# A nanobody against a Companilactobacillus bacteriocin immunity protein

The surface this nanobody covers is a helical patch on a bacteriocin immunity protein from Companilactobacillus. Aromatic and aliphatic side chains form a hydrophobic area, accompanied by acidic residues, several neutral polar ones and a lysine.

Target sequence: MNRTDYEQVFEVVDDMYNSLSKNPDSDPDVLKVLITAATYLNNKKSSPQIIASKTVNGIMLANASNKTKLDQDNWNRLKQLLEFAKNGGPMNPTDFRAQF

Starting nanobody: QLQLVESGGGLVQAGGSLRLSCTASGFVATMGWFRQGPGKEREFVASIAGLDGSTYYADSVKGRFTISRDNAKNTLYLQMNSLKSEDTAVYYCAASYRFRPRDPPALSYYEYWGKGTRVTVSS

This is the structural model for those sequences.
Amino acid sequence: MNRTDYEQVFEVVDDMYNSLSKNPDSDPDVLKVLITAATYLNNKKSSPQIIASKTVNGIMLANASNKTKLDQDNWNRLKQLLEFAKNGGPMNPTDFRAQF
Amino acid sequence: QLQLVESGGGLVQAGGSLRLSCTASGFVATMGWFRQGPGKEREFVASIAGLDGSTYYADSVKGRFTISRDNAKNTLYLQMNSLKSEDTAVYYCAASYRFRPRDPPALSYYEYWGKGTRVTVSS
């Protein structure tokens, strides 16, 4: 059976949160973005593509202040979220600036 | 490095009540209670998810035990009513950073554990 796009994005968000929460150096603002994303996915507050886009944008914005580097596994997860945002609908580049 | 500290255990007569508490040193998404009776394996009692407050109970405690949490205090509670001798055990607080339990009864889901608090139910 095919999982929904909500479920696929939720798994990436959950994996990312679980990984980053174990690292004491993780940026608390990144963790807050992931909690918000999980809540929106659970409640289906917007499309999974929009939630993925806002998650990527929120993480990038948080990291700009602190210059925090993601490890390779979480970098790959961020890239997966970006692919969901690009492939799932009529997004224009300005949508990648949207925030939660 | 996440720490879980249980309290509230003790000796109680059958039919009585106790409330267990567990304080976490930081936010965790999912918390639960397990117990281990004399000569038995550790078994699931109850769990609660942090996102939406969804609860799960072992059949043996449904209707008698209530799990709850206070996210502002990072504290998990277990209200135990109508206690039976079979409830005698060490009760362990458990936690995971996962937002959604994939198998809430499974011990392998929970990565962090307290040292436990003893509950003895006498007849």

Numbering is sequential along each chain rather than following an antibody scheme. All structures are computed, and changes in binding come from how a structure predictor rates each interface, so nothing here is measured.

At the start, the binder's CDR3 loop lays Y97, R98, F99 and R100 across the patch, while its E111 pairs with target K22. Binder F27 in CDR1 and L51 in CDR2 add hydrophobic contacts. Each step modifies the parent, meaning the best design so far.

1. Y97->F removes the hydroxyl from a binder tyrosine that rests against target N18, S21 and K22. Predicted affinity is about the same, and the parent stays. The phenylalanine touches target Y17 and S21, which suggests that the ring can serve here without its hydroxyl.

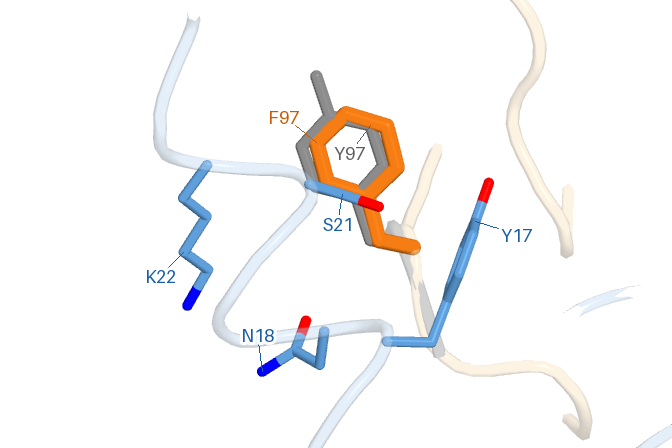
Y97->F beside target Y17, N18, S21 and K22, with the old side chain gray, the new one orange and target residues blue. The close-ups each come from a single predicted structure, whose polar contacts are dashed; the text follows the consensus of the predictions, so the two can differ.

2. Y97->R/F99->L replaces that tyrosine along with a phenylalanine that sits among target F10, D14, Y17, I35 and A38 and makes a backbone hydrogen bond to D14. The variant scores below the parent. Neither new residue can be placed reliably. Losing two aromatic rings plausibly costs packing, but the effects cannot be separated.

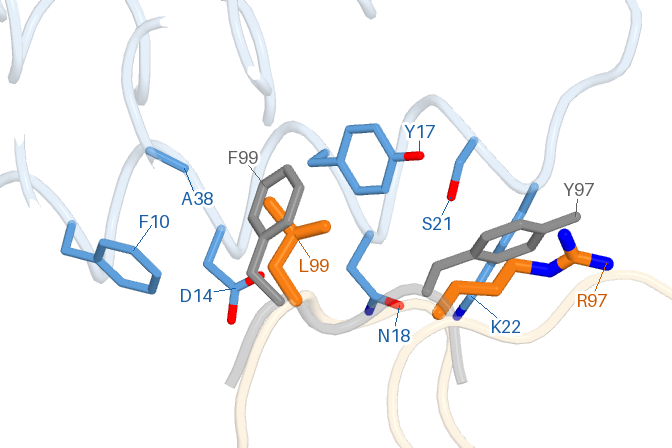
Y97->R/F99->L with target F10, D14, Y17, N18, S21, K22 and A38.

3. R100->S/P101->V changes a binder arginine that lies against target F10 and hydrogen-bonds to N42, plus a proline with no lasting contact. The modelled interaction gets much weaker, and the placement of both new residues is uncertain. Lost arginine contacts or a looser CDR3 could be responsible.

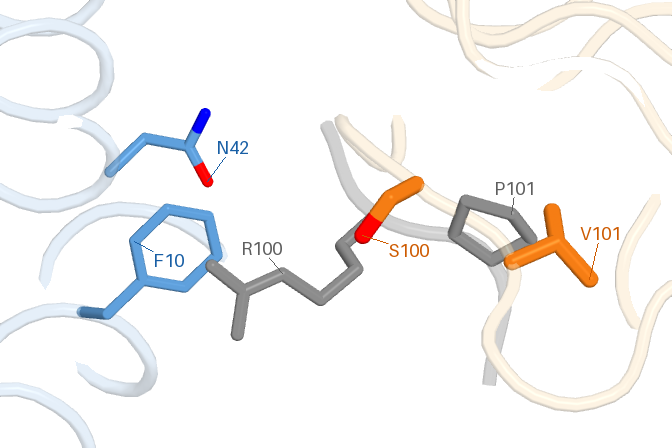
R100->S/P101->V overlaid on the parent's pose, near target F10 and N42.

4. S96->T/E111->D alters both ends of CDR3, where S96 has no regular target contact and E111 forms a salt bridge with target K22. Predicted affinity is much higher, and this becomes the parent. D111 keeps the bridge and also packs against K22, while T96 grazes target N18. Binder L51 gains contact with target N42, and binder F27 loses target Y17. The shorter acid may hold the lysine more snugly, or the branched threonine may steady the loop, but neither is tested alone.

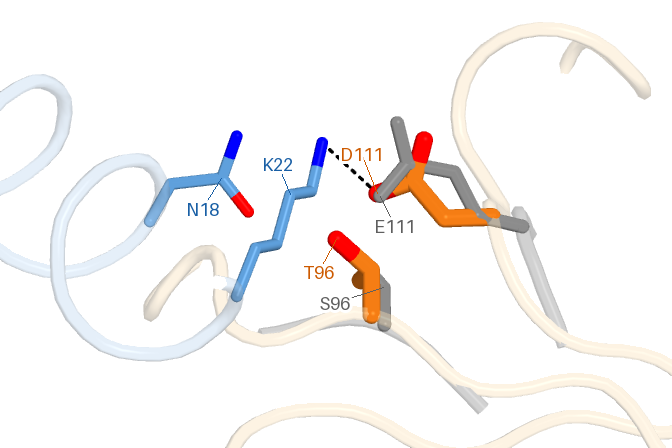
S96->T/E111->D with target N18 and K22.

5. F99->M/R100->W replaces the binder's ring in the hydrophobic area and its arginine against target F10. The result is a far poorer predicted binder. M99 keeps most of the old contacts, including the backbone bond to target D14, but misses F10, which W100 still touches. Similar contacts may conceal a worse fit at either position.

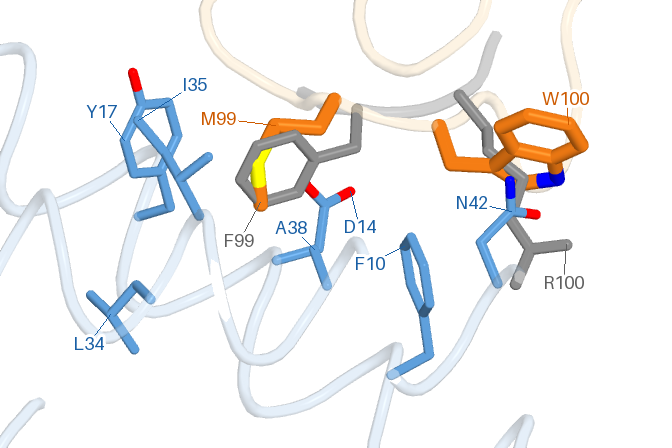
F99->M/R100->W among target F10, D14, Y17, L34, I35, A38 and N42.

6. L51->Y/Y97->E changes a CDR2 leucine touching target F10, A38, T39 and N42, and the tyrosine now lying along target Y17, N18, S21 and K22. This pair scores far below the parent, with no dependable position for either side chain. Crowding at binder position 51 and the loss of the ring at 97 are both possible causes.

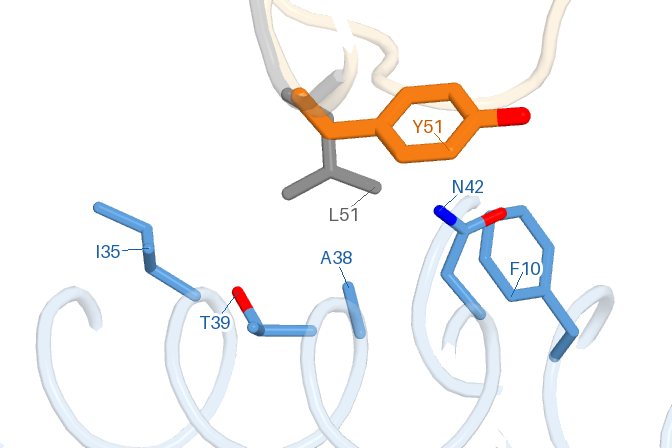
L51->Y superimposed on the parent's pose, with target F10, I35, A38, T39 and N42.

7. A29->D/R100->S puts an acid at a CDR1 position with no consistent contact and shortens the binder arginine beside target F10. Predicted affinity is much lower. The model leaves the new geometry unresolved. The serine is shared with step 3, which casts suspicion on it, although the aspartate may contribute.

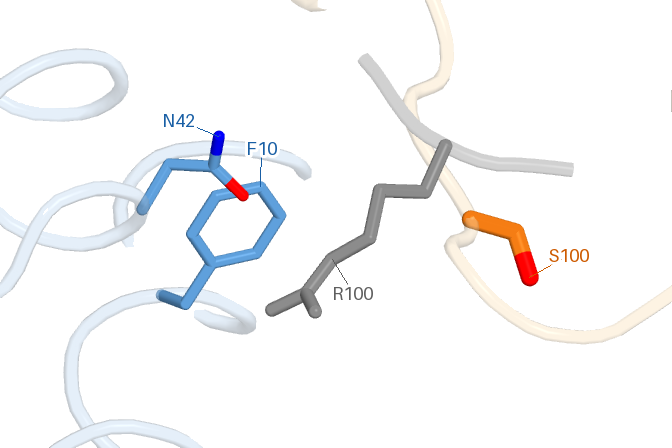
R100->S laid onto the parent's pose, beside target F10 and N42.

8. P105->S swaps a CDR3 proline that makes no steady contact with the target. The variant scores about level with the parent and is not kept. The serine also stays off the target. A hydrogen bond between binder D52 and target N42 disappears, apparently at little cost.

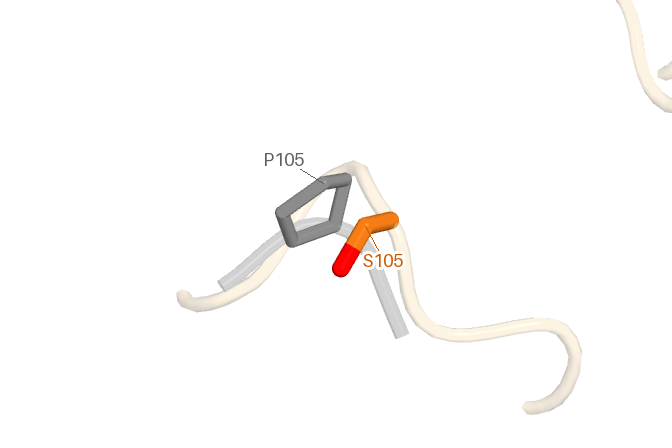
P105->S, with no target residue near enough to draw.

9. T96->N/Y112->K changes two binder residues that only brush the target, at N18 and K22 respectively. The modelled interaction becomes far weaker, and neither replacement has a trustworthy position. Such light contacts hardly explain the loss, so one or both original residues may instead support the base of CDR3.

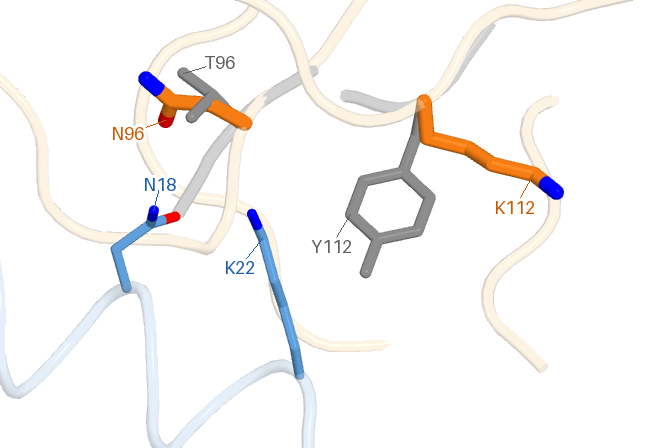
T96->N/Y112->K overlaid on the parent's pose, with target N18 and K22.

10. R100->T, on its own, exchanges the binder arginine against target F10 for a short, branched residue. It scores far below the parent. Threonine only skims target F10 and D14. This isolates the importance of position 100, where arginine probably offers both the length to lie along the ring and a charge suited to the nearby acids.

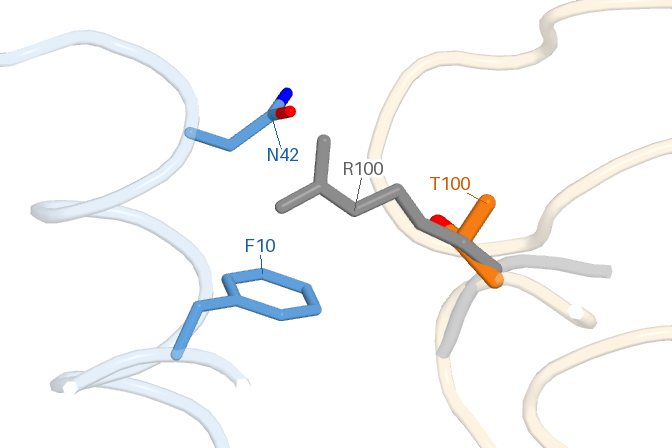
R100->T with target F10 and N42.

11. A29->P places a proline in CDR1, where the alanine has no stable target contact. The variant is a better predicted binder and becomes the parent. P29 packs against target Y17, binder F27 picks up contact with target I35, and binder L51 loses target N42. Proline likely gives the tyrosine a small nonpolar surface to rest on, and may also stiffen the loop.

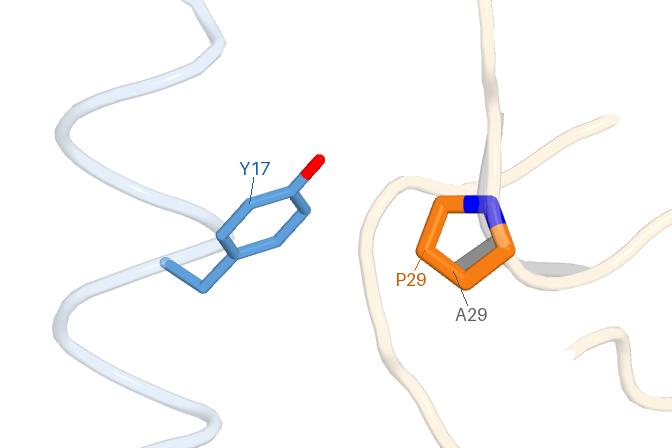
A29->P beside target Y17.

12. F99->Y/R100->H adds a hydroxyl to the binder ring nestled among target F10, D14, Y17, I35 and A38, and replaces the arginine next to F10. Predicted affinity falls far below the parent's. Neither residue is placed with confidence. The hydroxyl may be awkward to bury, but step 10 suggests that losing the arginine could be enough.

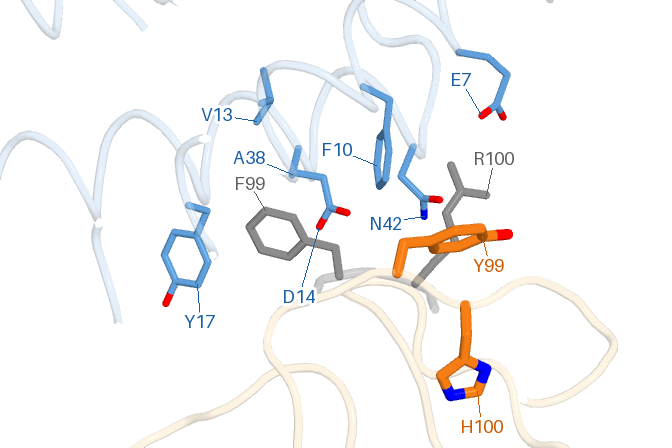
F99->Y/R100->H on the parent's pose, with target E7, F10, V13, D14, Y17, A38 and N42.

13. R100->S/L107->R removes the arginine at target F10 and introduces one at a CDR3 position that has no regular contact. The modelled interaction gets weaker. Neither new residue holds on to the target, and binder F27 loses target I35. An arginine elsewhere in the loop restores the net charge but apparently cannot replace the local contact.

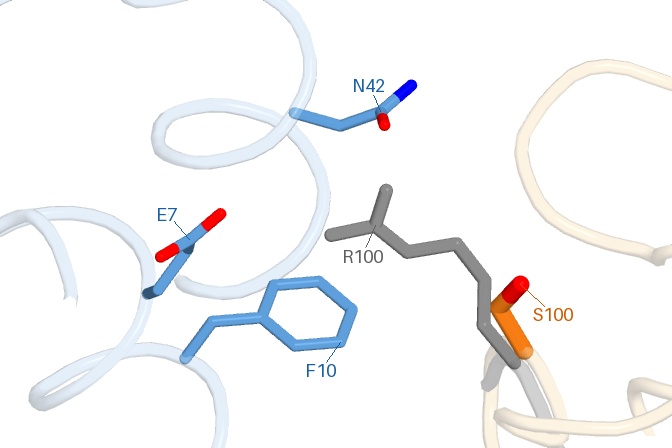
R100->S near target E7, F10 and N42.

14. P105->S returns, now in the parent carrying P29, where binder P105 still lacks a steady target contact. Predicted affinity is essentially unchanged, so the parent stays. The serine finds no partner on the target either, consistent with a tolerant position outside the interface.

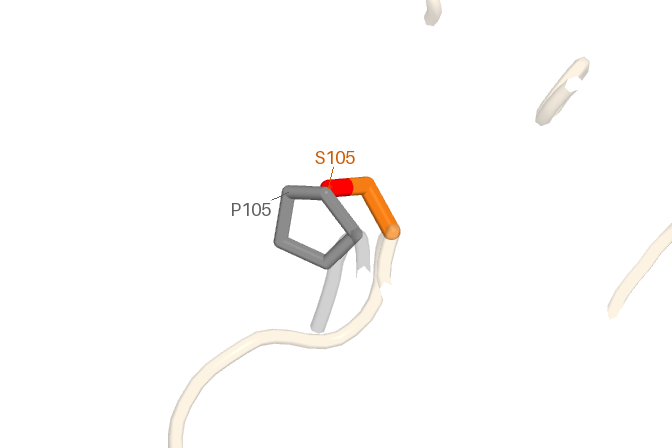
P105->S in the binder, with no target residue within drawing range.

15. P105->S/Y109->E combines that substitution with an acid in place of a CDR3 tyrosine, which also has no lasting target contact. The pair scores above the parent, and both substitutions are carried forward. Neither new residue engages the target, but binder L51 gains contact with target T39, and binder R100 gains a backbone hydrogen bond to target D14. Since P105->S alone is neutral, the gain probably involves E109, alone or with the serine, perhaps through a shift in the loop.

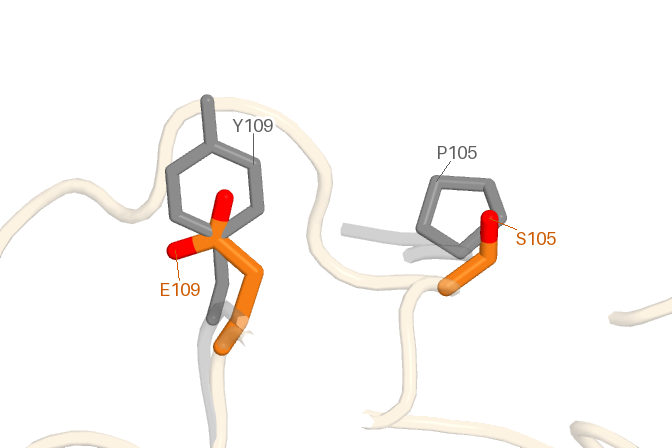
P105->S/Y109->E, with no target residue close enough to show.

16. R98->Y replaces a binder arginine that forms salt bridges with target D14 and D15 and leans on N18. This makes a much poorer predicted binder, and the parent stays. Tyrosine touches the same three residues but forms neither bridge, which points to charge pairing as the arginine's main contribution.

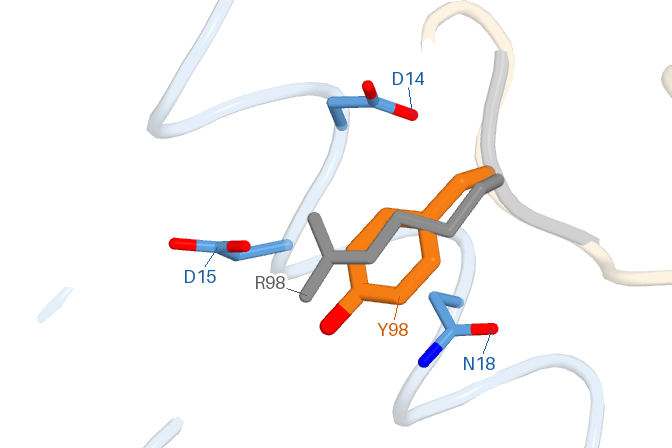
R98->Y with target D14, D15 and N18.

The best design in the series comes from step 15 and carries A29->P/S96->T/P105->S/Y109->E/E111->D. Its predicted affinity is much higher than the starting design's, and its interface is modelled with confidence.

Final nanobody: QLQLVESGGGLVQAGGSLRLSCTASGFVPTMGWFRQGPGKEREFVASIAGLDGSTYYADSVKGRFTISRDNAKNTLYLQMNSLKSEDTAVYYCAATYRFRPRDPSALSEYDYWGKGTRVTVSS

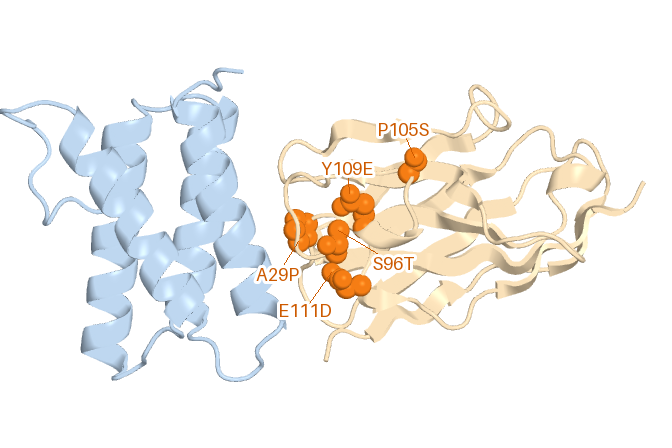
The whole final complex, with the target pale blue, the binder pale orange and side chains that differ from the start as orange spheres.

The predictions favor a binder whose CDR3 combines aromatic packing with well-placed charges. Arginine at 98 pairs with target D14 and D15, and arginine at 100 lies against target F10 while hydrogen-bonding to N42 and, through the backbone, D14. Single substitutions support both choices. Phenylalanine at 99 spans the hydrophobic area, though it is only ever replaced alongside another residue, and position 97 accepts either tyrosine or phenylalanine. In the final model, binder R102 also forms a salt bridge with target E11.

Around that core, the predictions favor aspartate at 111 facing target K22, together with threonine at 96, and proline at 29 against target Y17. Binder F27 and L51 supply nonpolar contacts around target I35, and the S105/E109 pair appears to help indirectly. The changes to avoid are replacing R98 or R100 and, on the less certain evidence of paired substitutions, putting a charge at 97, exchanging F99, enlarging L51 or disturbing T96 and Y112 at the base of the loop.